Biochemist: The target is a glutaredoxin domain-containing protein from Desulfovibrionales: MSKIVKVYALSTCIHCKHCKEYLDERGQVYDCVYVDRLSGDERRDTIDAIKKVNPGLSFPTVLVGETAVIGFDKDALEKALED

The starting antibody Fv, numbered sequentially along each chain, is: VH: QVQLQQSGPRLVRPSQTLSLTCAISGDSITSPNSEDSWIRQSPSRGLEWLGRTGFENNWVNDYAVSVKSRITVNPDTSRNQFTLQLNSVTPEDTALYYCARVIMVVDTDDIDLKSYWGQGTLVTVSS VL: QSALTQPASVSGSPGQSITISCTGTSSVLGEDDDVNWYQQHPDKAPKVLLYENSKRPSGVSSRFSGSKSGNTASLTISGLQAEDQADYHCSSVTSSGETVFGGGTKLTVL

Computed backbone of the complex, before any changes:
């Protein structure tokens, strides 16, 4: 089933790199947004959206449909992808 | 305000384990968007990154291939410090060892990178 | 041998601009790889000058600028000053998560 998967990341974040490698290995299609490369209103709006599901504003923050997975939590991510 | 203070021996014999400690003050080792590393420097090899540890709901460690079979980096949240253990050292492990902390500050109006380094520990491996 | 190649030394006069190069293979310095630059004065730890190819941390002078094109990254120092005399290192992160450093460049201000 094709849930929309979005990864919010930082370019310098090694946990984000491991998360993307896991998704790639699994063959999962996802969009990756590098928050540190955004600017202006787009960055502000993106950070505000992330804070609604992850108030700590840590990275990666992964949305699997409506489910948020905070950090590279492989078990949580696997479960969210299975639903 | 963040400071990194290194400690550990300056002389280690070949085949023994080199152990160094980096104590962090002014920030928590589990703070988000942070990463802690060990780097060494020698005249012949220049700067060499050895490994890192970082916390994001769990600990993730990465190690340089050249030392991967001999290295462990251990975070300790109760003491707010992280250690380097390098087993089976040889004279080629003689170097100036640094610990370093990198923090990515992310805010709606600001993105910044802050880095902090320990004072360095010159370790000699000699029989 | 470092996976990132820098000139061993460069020199310039006060007020001039100089550029230090850092060249690697596409596996360490390709389109999707970010380069950091470090300044290291004698007997001091390195400090970050630039991250993500060209971004300056707070407190770093705008005299330091960076760029990347193809498999080569460049650090440019404009308005060269005596305190810029130091060693300069580039780094990137490999696909396996390793940080690799260039061999370093000694800048002499004459």
């Amino acid at each position: 089933m094709s849930k929309i998967v979005k990864v919010y990341a930082l370019s310098t974040c090694i946990h984000c790199k491991h998360c993307k490698e896991y998704l790639d290995e699994r063959g999962q299609v996802y969009d990756c947004v590098y928050v540190d490369r955004l600017s202006g209103d787009e960055r502000r709006d993106t950070i505000d959206a992330i804070k609604k599901v992850n108030p700590g504003l840590s990275f990666p923050t992964v949305l699997v449909g409506e489910t948020a997975v905070i950090g590279f939590d492989k078990d949580a991510l696997e479960k969210a992808l299975e639903d | 305000q963040v400071q990194l203070q290194q400690s550990g021996p300056r002389l280690v014999r070949p085949s023994q384990t080199l152990s160094l400690t980096c104590a962090i003050s002014g920030d928590s080792i589990t703070s988000p968007n942070s990463e802690d590393s060990w780097i060494r420097q020698s005249p012949s090899r220049g700067l060499e990154w050895l490994g890192r540890t970082g916390f994001e709901n769990n600990w993730v460690n990465d190690y340089a291939v050249s030392v991967k079979s001999r290295i462990t980096v251990n975070p300790d949240t109760s003491r707010n410090q992280f250690t380097l253990q390098l087993n089976s050292v040889t004279p080629e492990d003689t170097a100036l060892y640094y610990c370093a902390r990198v923090i990515m500050v992310v805010d709606t109006d600001d993105i910044d990178l802050k880095s902090y380094w320990g004072q360095g520990t010159l370790v000699t491996v000699s029989s | 041998q470092s996976a990132l190649t820098q000139p061993a030394s460069v020199s310039g006069s006060p007020g001039q601009s100089i550029t230090i190069s850092c060249t690697g293979t596409s596996s360490v310095l390709g389109e999707d790889d970010d380069v950091n630059w470090y300044q290291q004065h004698p007997d001091k730890a390195p400090k970050v000058l630039l991250y993500e190819n060209s971004k300056r941390p707070s407190g770093v002078s705008s005299r330091f600028s960076g760029s990347k094109s193809g498999n080569t990254a460049s650090l440019t120092i404009s308005g060269l000053q005596a305190e810029d005399q130091a060693d300069y290192h580039c780094s990137s992160v490999t696909s396996s998560g390793e940080t690799v450093f260039g061999g370093g460049t000694k800048l002499t201000v004459l």

All structures and outcomes here come from computation, not from experiment.

The first step is heavy D107I/T108E, in CDR-H3, where Asp107 grazes target Ile47 and Thr108 rests against it. True or false: the variant no longer binds as well as the start, our reference.

Structural biologist: True, it is predicted to bind less well. Heavy Ile107 stays marginal, Glu108 only skims target Arg43, Arg44 and Ile47, and heavy Val106 leaves target Phe59. Looser packing may be the cause.

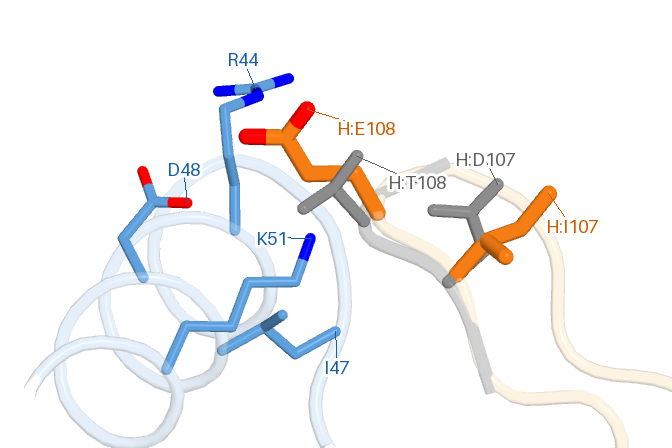
Heavy D107I/T108E near target Arg44, Ile47, Asp48 and Lys51, with old side chains gray, new ones orange and target residues blue. These views use one predicted model apiece and draw its polar contacts as dashes; the text goes by what most predictions agree on, which may be fewer bonds.

Biochemist: Will heavy T108E with light E98Q engage the target more strongly? Light Glu98 has no lasting target contact.

Structural biologist: No, about as strongly in the prediction. Heavy Glu108 meets target Arg44 and Ile47 and forms a salt bridge with Lys51, while light Gln98 stays uninvolved. Repulsion from target Asp48 and a lost bridge between light Asp34 and target Arg37 may cancel any benefit.

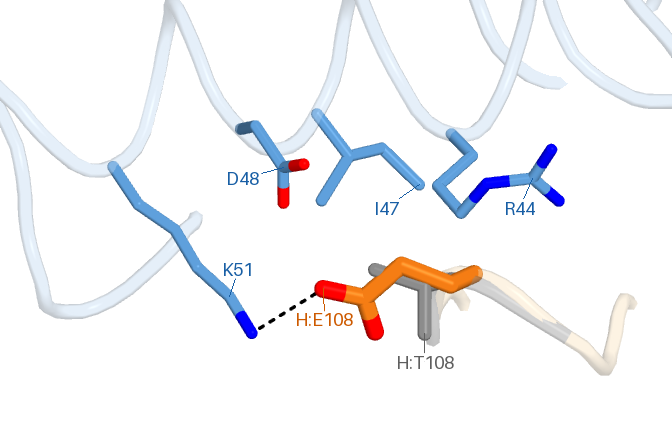
Heavy T108E with target Arg44, Ile47, Asp48 and Lys51.

Biochemist: The backbone of heavy Gly54, in CDR-H2, hydrogen-bonds to target His15. Claim: G54T makes a better binder. Agree or disagree?

Structural biologist: Disagree; predicted binding is about equal. The threonine both touches and hydrogen-bonds to target His15, so a modest side chain seems to fit, without a net advantage.

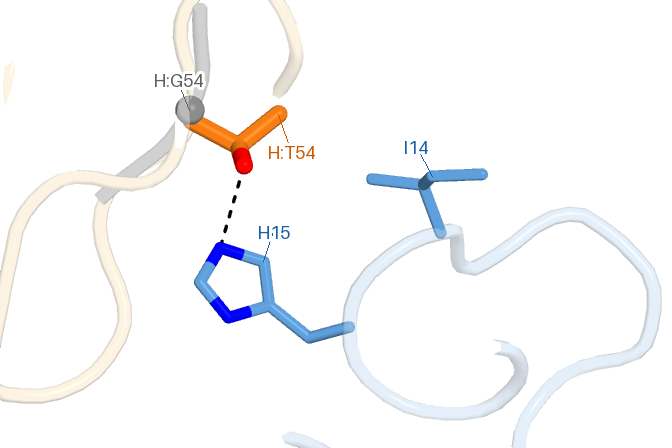
Heavy G54T beside target Ile14 and His15.

Biochemist: In that loop, heavy Glu56 and Val60 lie against target His15, and the glutamate hydrogen-bonds to target Ser58. Is E56L/V60Y a better binder than the reference?

Structural biologist: No, it is modelled as a poorer one. Both new residues still meet target His15, but the Ser58 bond disappears. Heavy Arg52 also loses target Ile14, and heavy Asp62 its bond to target His18. The added bulk may unsettle these neighbours.

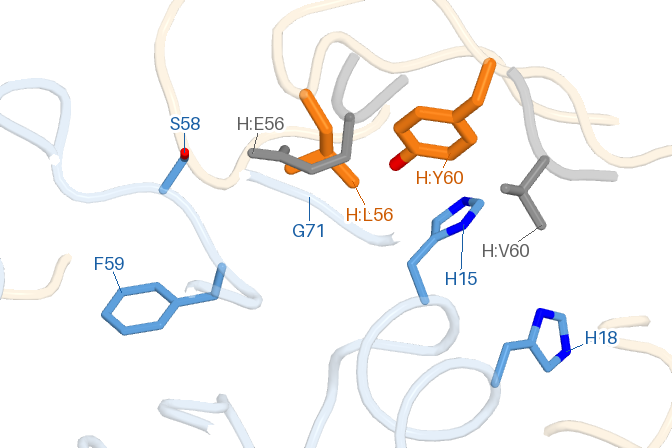
Heavy E56L/V60Y among target His15, His18 and Ser58.

Biochemist: Heavy E56Y/T108E replaces that same glutamate and the threonine on target Ile47. Is it true that this binds more poorly?

Structural biologist: No, computed binding is comparable. Heavy Tyr56 trades the bond to target Ser58 for contact with Gly71 while keeping His15. Heavy Glu108 again sits near both target Lys51 and Asp48, so gains and losses plausibly balance.

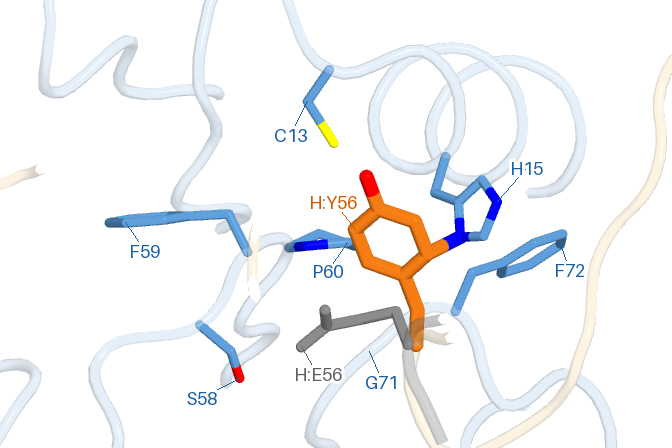
Heavy E56Y with target His15, Ser58 and Gly71.

Biochemist: Light Gly97, in CDR-L3, hardly reaches target Ile14 and Lys17. Would G97F hurt the binder's grip?

Structural biologist: No, it is predicted to improve it. The ring lies across target Ile14, Lys17, His18 and Glu21, probably burying helix surface that glycine leaves open. Even the charged residues there offer nonpolar stems to a ring. This variant becomes the reference.

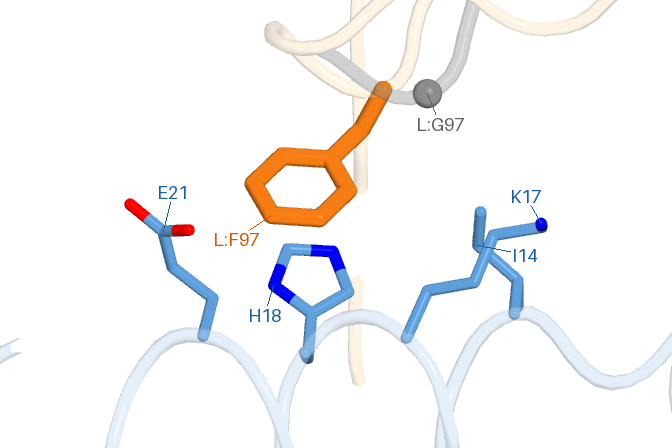
Light G97F with target Ile14, Lys17, His18 and Glu21.

Biochemist: Heavy Phe55 only brushes target His15. True or false: with F55Y, the binder no longer matches the reference.

Structural biologist: False; it is expected to bind just as well. Tyrosine is equally peripheral, and its hydroxyl apparently finds no partner on the target.

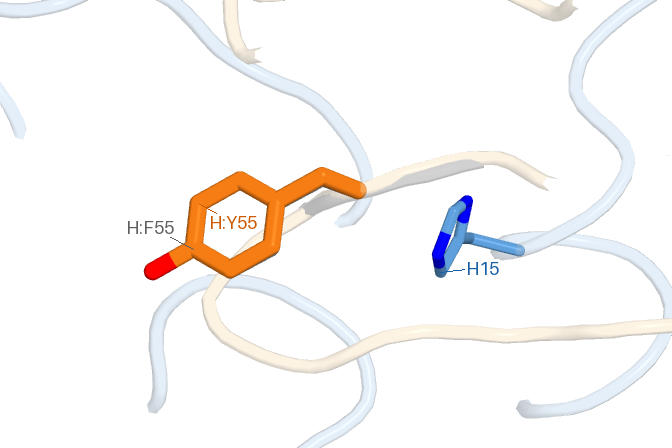
Heavy F55Y near target His15.

Biochemist: Will heavy G54Q, replacing the glycine bonded to target His15, strengthen binding?

Structural biologist: No, predicted binding weakens. Glutamine contacts target Ile14 and His15 and bonds to the His15 backbone, but heavy Glu56 and Asn58 lose their backbone bonds to that histidine. The longer side chain may displace the loop.

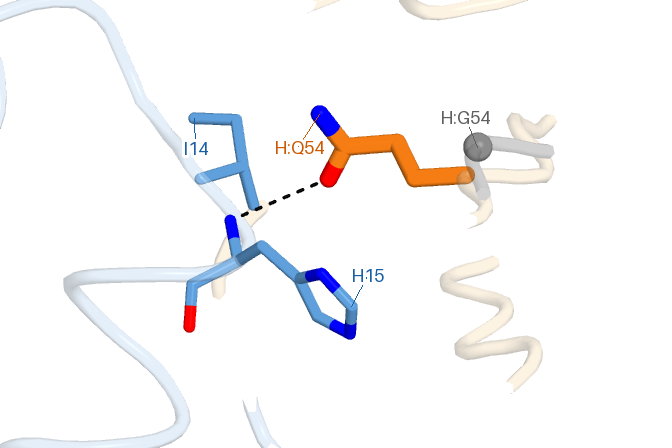
Heavy G54Q beside target Ile14 and His15.

Biochemist: Heavy Val60 now touches target His15 and His18, while heavy Asp107 skims target Arg43 and Ile47. Claim: V60I/D107T beats the reference. Agree or disagree?

Structural biologist: Agree, it binds better in the model, and both substitutions enter the reference. Heavy Ile60 meets the same histidines, and Thr107 remains marginal. An extra methyl group may fill the space by the histidines more snugly, though this step cannot divide the credit.

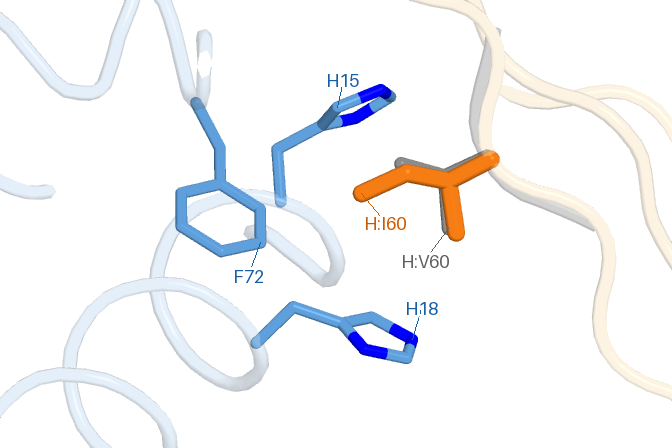
Heavy V60I with target His15, His18 and Phe72.

Biochemist: Heavy Asn33, in CDR-H1, hydrogen-bonds to the backbone of target Leu57 and Phe59. Is heavy N33V/I60S, which also replaces the isoleucine on the histidines, a better binder?

Structural biologist: No, it is predicted to be far poorer. Valine's side chain cannot make those bonds, and serine scarcely reaches the histidines. Heavy Glu56 and Asn58 also lose their backbone bonds to target His15. Two anchors probably fail together.

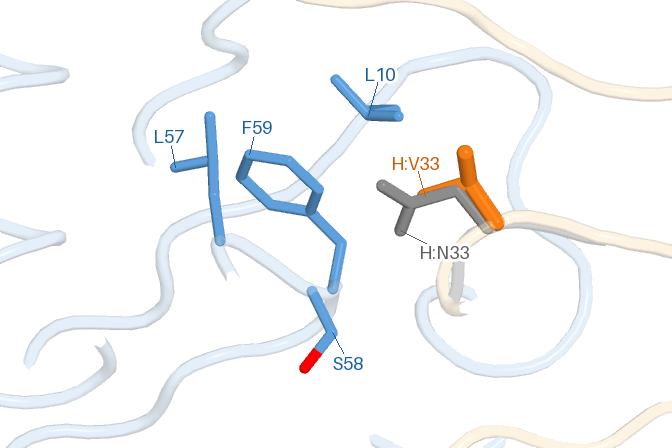
Heavy N33V with target Leu10, Leu57, Ser58 and Phe59.

Biochemist: Heavy Glu56 holds target His15 through packing and a backbone bond, and light Val93 touches target Lys17. Is it true that heavy E56L with light V93L binds more poorly?

Structural biologist: Yes, according to the prediction. Heavy Leu56 adds contacts with target Ser58, Phe59 and Gly71, and light Leu93 adds target Ile14. Yet the backbone bonds from heavy positions 56 and 58 to target His15 vanish, and the extra packing apparently cannot replace them.

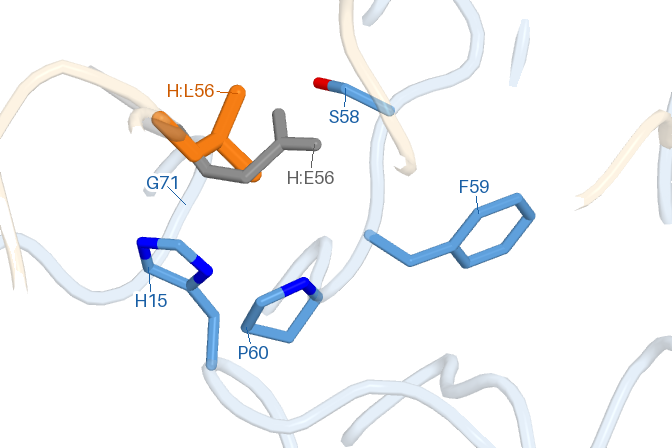
Heavy E56L among target His15, Ser58, Phe59 and Gly71.

Biochemist: Would heavy I60H, changing only the isoleucine against target His15 and His18, hurt the grip?

Structural biologist: Yes, it is expected to weaken binding. The new ring touches both and hydrogen-bonds to target His18, but the same backbone bonds to His15 are lost. Its shape may seat CDR-H2 less well.

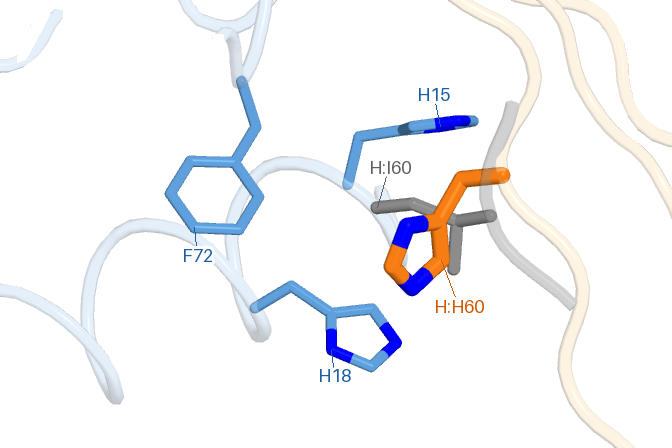
Heavy I60H with target His15, His18 and Phe72.

Biochemist: Heavy F55Y/I60R changes that isoleucine and the phenylalanine grazing target His15. True or false: it binds less well than the reference.

Structural biologist: True, as modelled. Heavy Arg60 reaches target Phe72 as well as the histidines, but those backbone bonds break again. Heavy Tyr55 stays peripheral and is neutral alone, so arginine is the likelier cause.

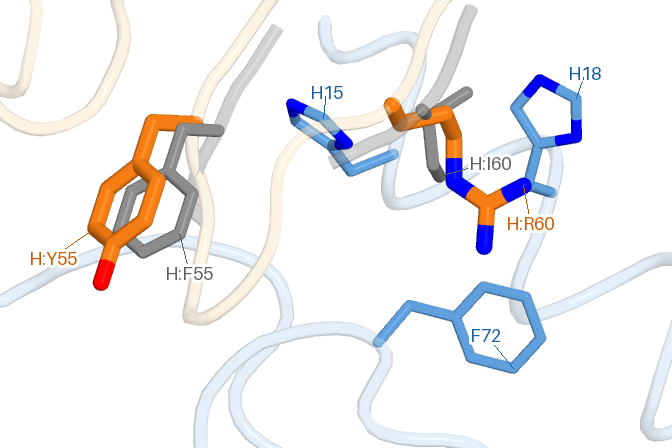
Heavy F55Y/I60R with target His15, His18 and Phe72.

Biochemist: Heavy Gly54 and Glu56 both bond to target His15 through their backbones. Will G54S/E56S engage the target more strongly?

Structural biologist: Yes, more strongly in the prediction, and the pair joins the reference. Both backbone bonds survive, heavy Ser54 adds a side-chain bond to target His15, and heavy Ser56 bonds to the backbone of target Phe59. Small hydroxyl-bearing residues seem to suit this site, outweighing the loss of heavy Asn58's bond to the histidine and some packing by heavy Val106. Neither serine can be credited alone.

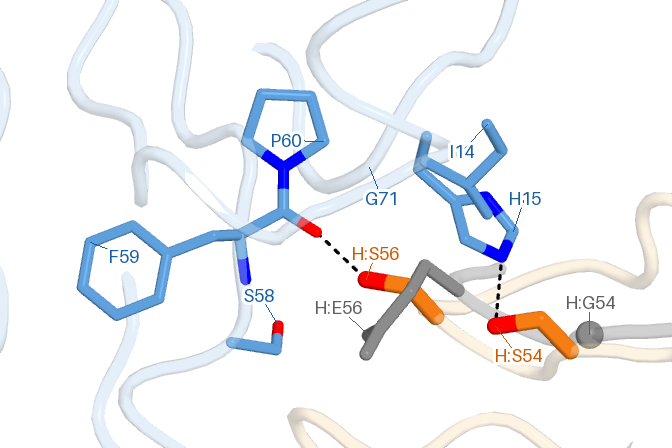
Heavy G54S/E56S among target Ile14, His15, Ser58 and Phe59.

Biochemist: Heavy Thr107 lies just within reach of target Arg43 and Ile47. Claim: restoring aspartate with T107D improves binding. Agree or disagree?

Structural biologist: Disagree; computed binding is about equal, and threonine stays. Aspartate is just as marginal, which suggests that the earlier gain from heavy V60I/D107T comes mainly from the isoleucine.

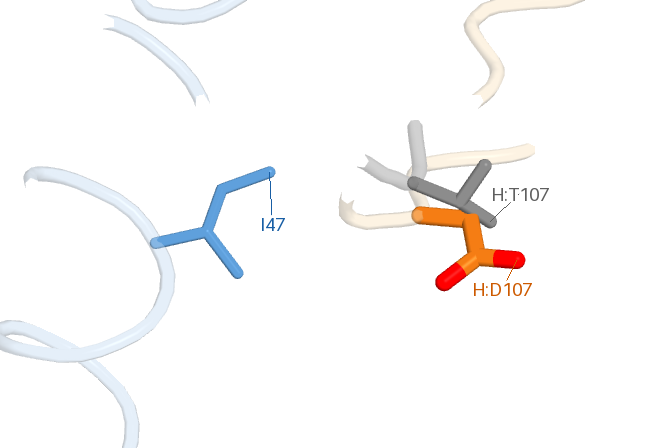
Heavy T107D near target Ile47.

Biochemist: Light Glu52, in CDR-L2, touches target Ser11 and Thr12, near the like-charged Asp36. Does light E52D, with heavy I60Q at the histidines, make a better binder?

Structural biologist: No, it is predicted to be on par with the reference. Heavy Gln60 keeps both histidine contacts and bonds to target His18. Light Asp52 gives up target Thr12 and gains a salt bridge with Arg37, still close to Asp36. These look like even trades, though one substitution could mask the other.

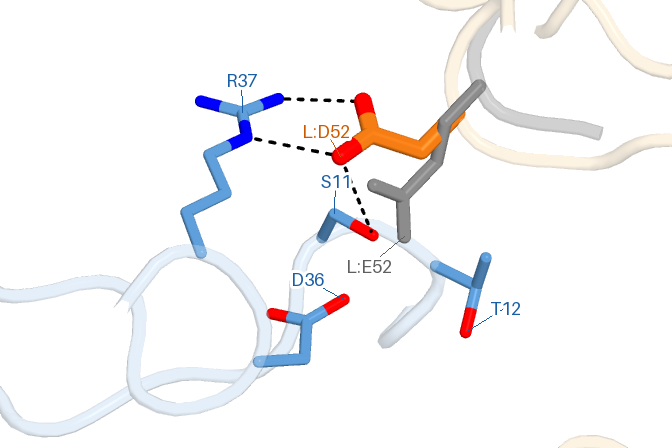
Light E52D with target Ser11, Thr12, Asp36 and Arg37.

Biochemist: Heavy Ser56 bonds to target His15 and the Phe59 backbone. Is it true that S56R binds more poorly?

Structural biologist: Yes, modelled binding is weaker. Arginine touches both residues and retains the bond to target Phe59, but loses the backbone bond to His15. Accommodating its length may shift the loop.

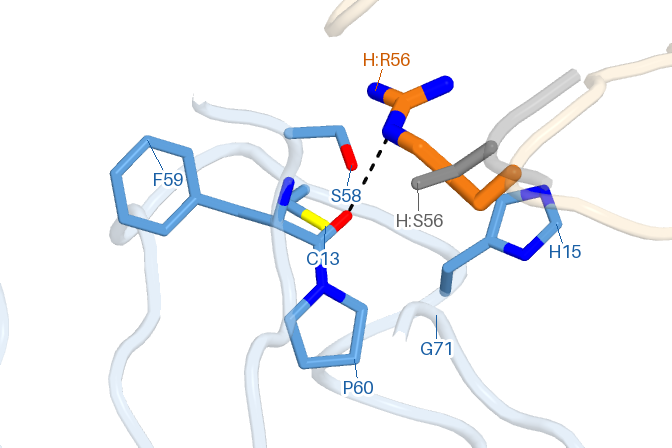
Heavy S56R among target Cys13, His15, Ser58 and Phe59.

Biochemist: Which design ranks highest overall?

Structural biologist: The one with heavy G54S/E56S/V60I/D107T and light G97F. It is predicted to bind far better than the start, with a confidently modelled interface. Its sequence is: VH: QVQLQQSGPRLVRPSQTLSLTCAISGDSITSPNSEDSWIRQSPSRGLEWLGRTSFSNNWINDYAVSVKSRITVNPDTSRNQFTLQLNSVTPEDTALYYCARVIMVVTTDDIDLKSYWGQGTLVTVSS VL: QSALTQPASVSGSPGQSITISCTGTSSVLGEDDDVNWYQQHPDKAPKVLLYENSKRPSGVSSRFSGSKSGNTASLTISGLQAEDQADYHCSSVTSSFETVFGGGTKLTVL

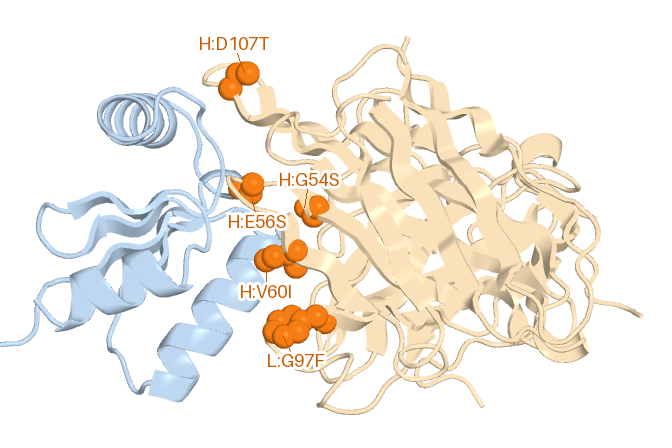
The whole final complex, with the target pale blue, the binder pale orange and side chains that differ from the start as orange spheres.

Biochemist: What does this target want from a binder?

Structural biologist: The predictions favor a close fit around the target helix bearing His15 and His18. That means phenylalanine at light 97 to cover it, serines together at heavy 54 and 56 for hydrogen bonds, and isoleucine at heavy 60, where glutamine may also be tolerated.

They also favor keeping heavy Asn33 bonded to the backbone of target Leu57 and Phe59. In the best model, nonpolar heavy Met104 and Val106 cover target Leu10, heavy Thr108 rests on target Ile47, and light Asp34 pairs with target Arg37. Heavy 55 accepts either phenylalanine or tyrosine, and heavy 107 either aspartate or threonine.

On the heavy chain, they disfavor glutamine at 54, arginine at 56, and histidine or probably arginine at 60. Leucine at 56, tyrosine or serine at 60 and valine at 33 are suspect, though seen only in combinations. Above all, extra contact is not predicted to pay when it costs heavy 56 its backbone hydrogen bond to target His15.